The target was an ABC transporter permease from Bacillus toyonensis, or possibly one domain of it: MADSTKASGFRALASFIQPVFASFPLKLMFMNVQFDLKKEYELPSTFVPKSGGVYTVSANAAFNPENLTKNSLVILNIHVNDILVATNNELFVSGMGTLIIEVNTIIQLKAKDRVEVFILALDNGRVFPASSSSSFMTSFQAIRSPSPL

The starting design was a 94-residue minibinder: MFRSRSGRGMTRRERLEEKLEKLEEDLEDIDEFYKEADEQYKETEREADREDDPEERKRLQRILDAFEILRKMFEEREEQLEERAREVRRLLRR

In silico complex, binder last:
């Protein structure tokens, strides 16, 4: 049976504070696997699909700059095989609470593609962990669309 | 405001001094981040030592392993900044 009747999808959460150094991209680590239906998530950071297909890939990160009294630029990126495929940027505004930045894409992937999440910030700062009740803080997930192919 | 024009025209020496100050601040931040990560590591270690459930202990061990990746990142970044700072100090002595 070569068809992909088994569902493909995973979700992993960040488990500890990760420092972000100004202007230096950080590959985010997500150590708390909530589910991984086809065992496609390789700890600490990489989604490796076993089948080609169309995937929805999304990530979010809870970020605070070290200096909370000034505005700071934050960028969250998805890479496939070390190539940027999705990006979003947000401004941390002085006085706001924790910034949640999110990036999403729908993309065709091949088996053994390596999908990873990077954060880049203008200023030094921290990415905060998530839990099952706060998974919206820092998480990485993907799901394969049901394929008519 | 003509005094501002003189103050805005930084000399080579003044530019190097500003760069060194920024490098030193970044190194202080890295040291703070390292201490924070070390405390998280120790807390996780204590949790793992107290945990009776084998599966939960494995989970905690994987988190400890991830901290080694983070430690290597701190060490690499610190070395880069220290080398940069040494270079700037050398240039300031000319």
């Amino acid at each position: 049976m070569a068809d992909s009747t088994k569902a493909s999808g995973f979700r992993a959460l960040a488990s500890f504070i990760q420092p972000v150094f100004a202007s230096f991209p950080l590959k985010l680590m997500f150590m708390n696997v909530q589910f991984d239906l086809k065992k496609e998530y390789e700890l600490p950071s990489t989604f490796v699909p076993k089948s080609g297909g169309v995937y929805t890939v999304s990530a979010n990160a809870a970020f605070n700059p070290e200096n909370l009294t000034k505005n700071s630029l934050v960028i969250l990126n998805i890479h496939v095989n070390d190539i940027l495929v999705a990006t979003n940027n947000e401004l941390f505004v002085s006085g706001m609470g924790t910034l949640i930045i999110e990036v999403n894409t729908i993309i065709q992937l091949k088996a053994k593609d390596r999908v990873e999440v990077f954060i880049l910030a203008l200023d030094n700062g921290r990415v905060f962990p998530a839990s099952s009740s706060s998974s919206f803080m820092t998480s990485f997930q993907a799901i394969r669309s049901p394929s008519p192919l | 405001m003509f005094r501002s024009r003189s103050g805005r025209g930084m000399t080579r020496r003044e530019r190097l001094e500003e760069k060194l100050e920024k490098l030193e601040e970044d190194l202080e931040d890295i040291d703070e981040f390292y201490k924070e990560a070390d405390e998280q590591y120790k807390e996780t270690e204590r949790e793992a030592d107290r945990e009776d459930d084998p599966e939960e202990r494995k989970r905690l061990q994987r988190i400890l392993d991830a901290f080694e990746i983070l430690r290597k990142m701190f060490e690499e970044r610190e070395e880069q900044l220290e080398e940069r700072a040494r270079e700037v100090r050398r240039l300031l002595r000319r």

The site combined a hydrophobic stretch of the target, including Phe16, Pro19, Phe21 and Met29, with a polar patch formed by Glu66, Asn124 and Arg126. The binder's first helix reached both regions, while its second lay along the hydrophobic one. Every structure and binding outcome described here came from computation rather than experiment. Each mutant was compared with its parent, the best design up to that point.

The first mutant, Q40I, was predicted to bind far more weakly. Binder Gln40 had rested against target Ile17 and hydrogen-bonded to its backbone. An isoleucine side chain cannot make that bond, a plausible cause of the loss, although the mutant could not be placed reliably on the target.

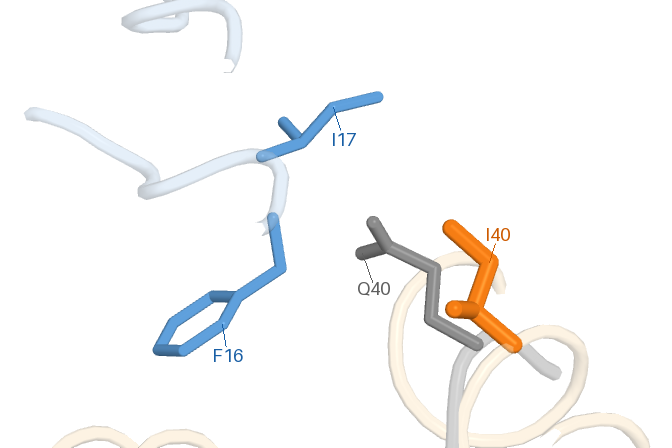
Q40I overlaid on the parent's pose near target Phe16 and Ile17, with the old side chain gray, the new one orange and target residues blue. In every panel, a dashed line is a polar contact in that particular model; the text goes by what most predictions agree on, which may be fewer bonds.

With M1D/F2V/R77K, computed binding went down sharply. Binder positions 1 and 2 made no lasting contact, and Lys77 met target Phe21 as arginine had. Elsewhere, binder Glu32 lost its salt bridge to target Arg126, but the contacts offered no clear culprit among the substitutions.

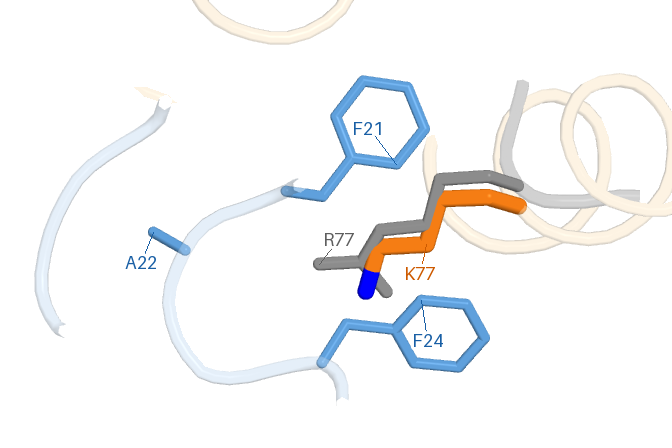
R77K beside target Phe21, Ala22 and Phe24.

Q40F/I63L/F67Y underperformed badly in silico. It yielded no dependable pose. The substitutions removed the binder's Gln40 amide and altered two residues touching target Phe16, so either lost hydrogen bonding or disturbed packing could have contributed.

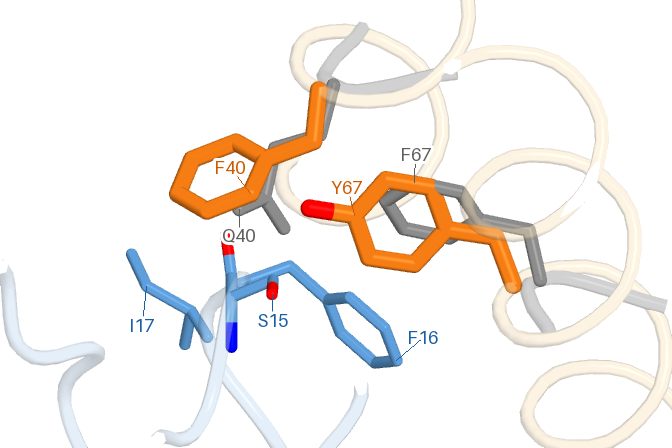
Q40F and F67Y overlaid on the parent's pose near target Ser15, Phe16 and Ile17.

Predicted affinity was much lower for R62Y/L70A/R77A. Binder Leu70 had covered target Phe16, Pro19 and Met29, whereas alanine only grazed Met29 and Pro44. The pose shifted, with binder Tyr62 bonding to the backbone of target Leu43 and binder Ala77 meeting target Phe24. Lost hydrophobic bulk may have outweighed those new contacts.

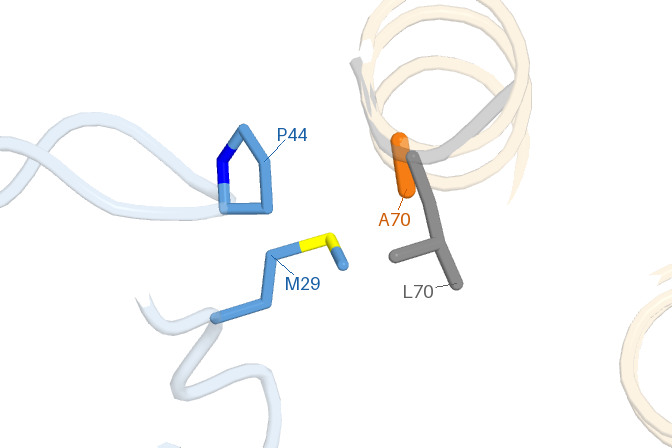
L70A near target Met29 and Pro44, with the parent overlaid on the new pose.

M1D alone left computed binding about the same, and the parent stayed. Neither residue at this end of the binder engaged the target steadily. The earlier M1D/F2V/R77K loss therefore probably involved F2V, R77K or the combination.

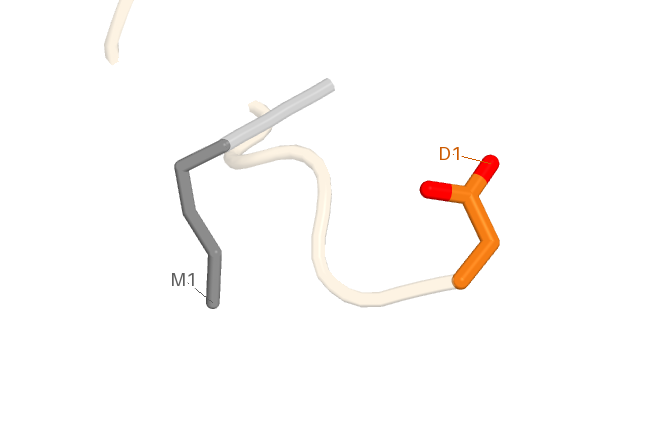
M1D with the parent overlaid on the new pose and no target residue close enough to draw.

F67L outperformed the starting design in silico and became the parent. Leucine kept the contact with target Phe16. Binder Asp26 gained target Phe21, which binder Phe74 lost, and binder Phe33 traded target Arg126 for Val20 and Glu66. The smaller hydrophobic side chain may have let the helices settle more comfortably.

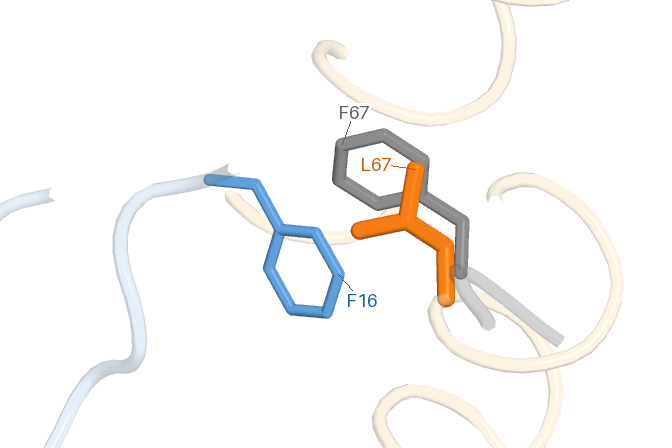
F67L beside target Phe16.

D29S/E36L/L70F was predicted to bind much more weakly than this new parent. Binder Ser29 preserved the hydrogen bond to target Asn124, and binder Phe70 reached further across the hydrophobic surface. However, binder Leu36 could not keep glutamate's salt bridge to target Arg126. The missing charge or crowding by the new ring might explain the drop.

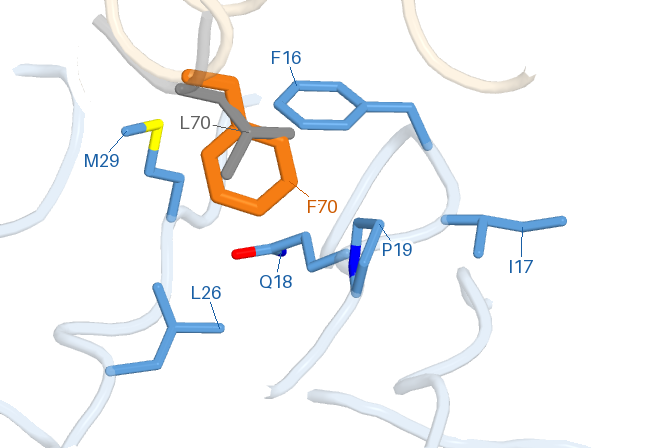
L70F among target Phe16, Gln18, Pro19, Leu26 and Met29.

For E36D/I69A/R77H, computed binding fell steeply. No reliable pose emerged. All three side chains became shorter, which may have compromised their respective contacts with target Arg126, Met29 and Phe24.

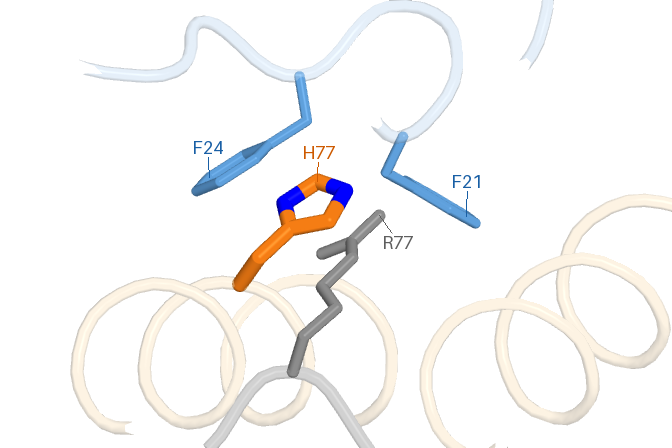
R77H near target Phe21 and Phe24.

E36R/L67M/L70I had far lower predicted affinity, and its placement was also uncertain. Arginine at binder position 36 would be expected to repel target Arg126, but both substituted leucines had touched target Phe16, so charge was not the only suspect.

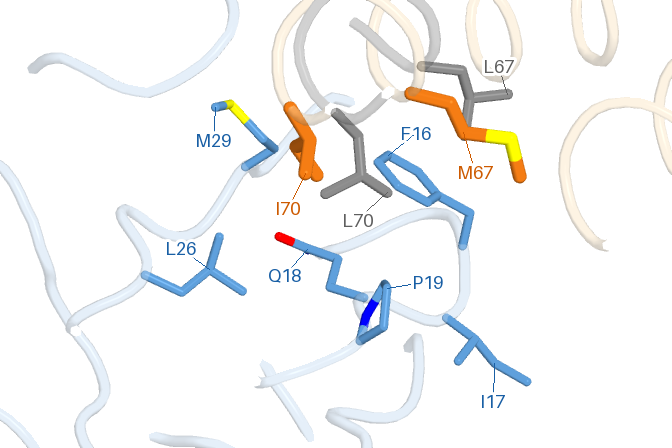
L70I and L67M near target Phe16, Pro19, Leu26 and Met29.

I30V/F33A/R77V underperformed by a wide margin in silico. Binder Phe33 had spanned target Pro19, Val20, Phe21, Glu66 and Asn124, and alanine retained only Pro19. Binder Val30 scarcely reached target Phe21, though binder Val77 lay against both Phe21 and Phe24. Removing the ring seemed a likely contributor, but was not tested alone.

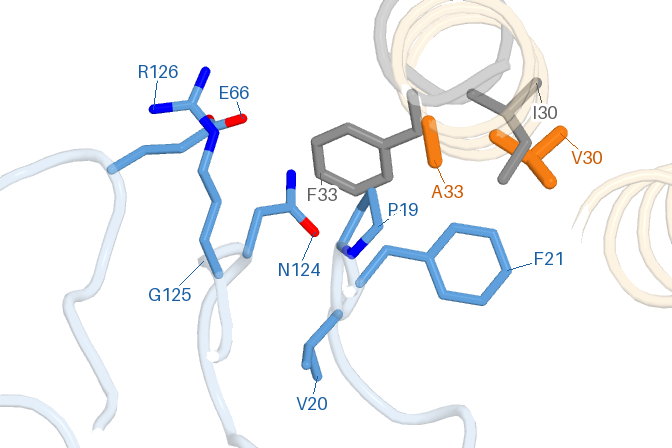
F33A and I30V facing target Pro19, Val20, Phe21, Glu66 and Asn124.

The single substitution F74G sent computed binding far down. Binder Phe74 had sat against target Pro19, while glycine merely brushed target Phe21. New hydrogen bonds elsewhere did not compensate. Glycine probably left a hollow in the interface, and its flexibility may also have loosened the helix.

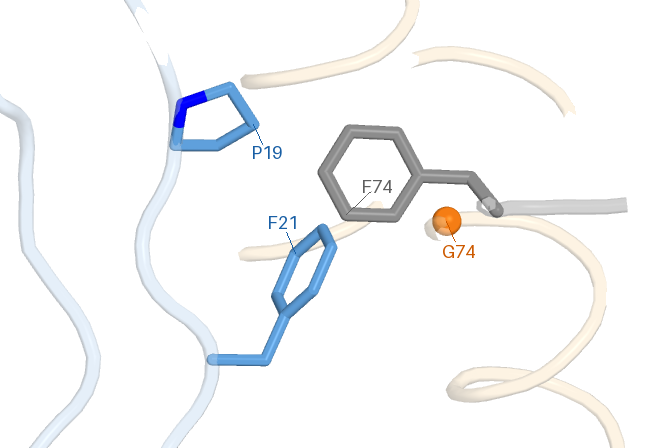
F74G beside target Pro19 and Phe21.

I30A/F33Y/F74I was predicted to bind more tightly, and these substitutions joined F67L in the parent. Binder Tyr33 kept broad aromatic packing and added hydrogen bonds to target Glu66 and the backbone of Gly125. Binder Ile74 touched target Pro19 and Phe21, and binder Ala30 still reached Phe21. A ring tipped with a hydroxyl plausibly suited this boundary between hydrophobic and polar surfaces, though the gain belonged to the three substitutions together.

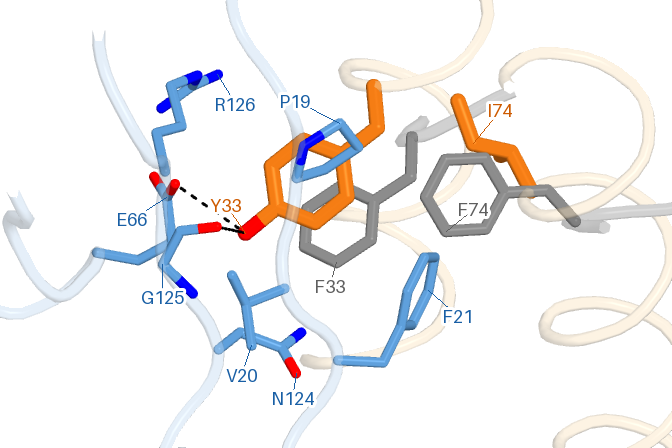
F33Y and F74I with target Pro19, Phe21, Glu66, Gly125 and Arg126.

With Q40Y/R77F/Q80Y, predicted affinity dropped heavily. Binder Tyr40 bonded to the target backbone at Ser15 instead of Ile17, and binder Glu36 lost packing against target Ile17 and Arg126. The new rings at binder positions 77 and 80 simply kept their predecessors' partners. The result again suggested a role for Gln40, without isolating it.

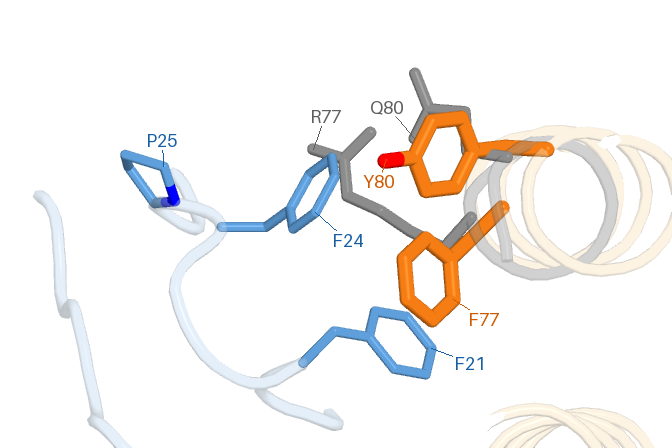
R77F and Q80Y near target Phe21, Phe24 and Pro25.

R62N made little difference to computed binding and was not adopted. Asparagine lay against target Leu43 just as arginine had, suggesting that this contact needed neither a long side chain nor a positive charge.

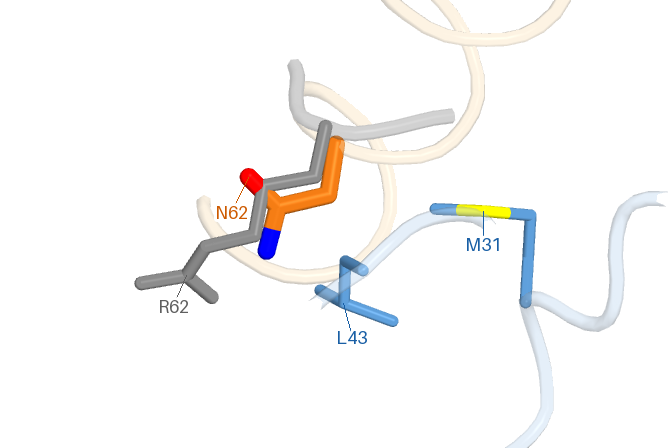
R62N beside target Met31 and Leu43.

A48F/Q80A/R84I roughly matched the parent in silico and was set aside. Binder position 48 had no steady contact before or after. Positions 80 and 84 gave up target Phe24, so those peripheral contacts appeared dispensable.

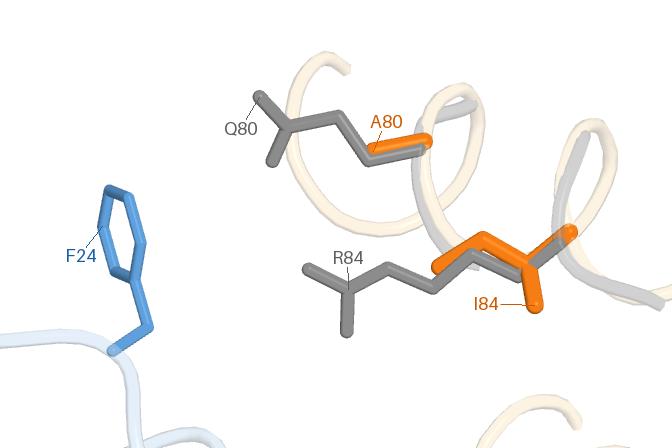
R84I and Q80A near target Phe24.

For D26S/D31P/R62N, predicted affinity was higher, and the mutant became the parent. Binder Asp26 had already hydrogen-bonded to target Asn124, and serine kept that link while adding one through its own backbone. Binder Pro31 made no steady contact, although proline can bend a helix, and binder Asn62 stayed against target Leu43. Since R62N alone had been neutral, the gain probably involved D26S, D31P or both.

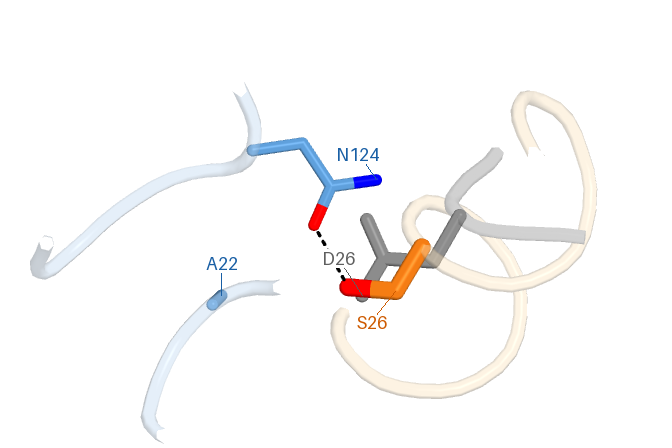
D26S beside target Ala22 and Asn124.

That mutant was the best design overall, carrying D26S/I30A/D31P/F33Y/R62N/F67L/F74I, and was predicted to bind far more tightly than the start: MFRSRSGRGMTRRERLEEKLEKLEESLEDAPEYYKEADEQYKETEREADREDDPEERKRLQNILDALEILRKMIEEREEQLEERAREVRRLLRR

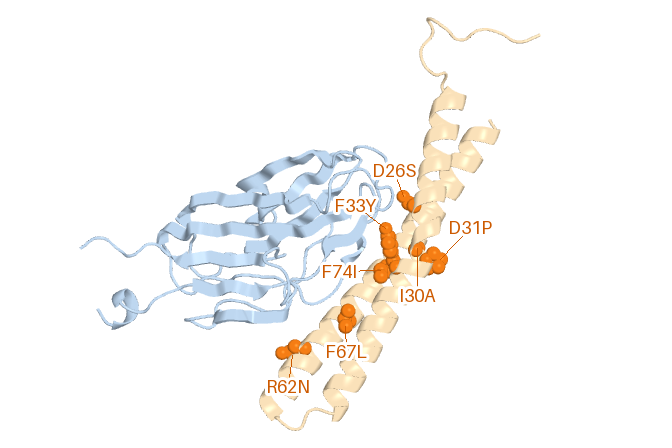
The final complex, with the target pale blue, the binder pale orange and side chains that differ from the start as orange spheres.

The predictions favored a second binder helix that covered target Phe16, Pro19, Phe21 and Met29 with medium-sized hydrophobic side chains: leucine at 67 and 70, and isoleucine at 74. On the first helix they favored well-matched polar partners: Gln40 for the backbone of target Ile17, Glu36 for target Arg126, Tyr33 for target Glu66 and Gly125, and Ser26 with Asp29 for target Asn124. Several of these preferences rested on grouped substitutions, as did the case for keeping binder Arg77 against target Phe21 and Phe24. Binder positions 1, 48, 62, 80 and 84 looked tolerant. The clearest things to avoid were swapping Gln40 for a hydrophobic residue and stripping the side chain from position 74. With less certainty, the predictions also argued against replacing Glu36 or cutting positions 33 and 70 down to alanine.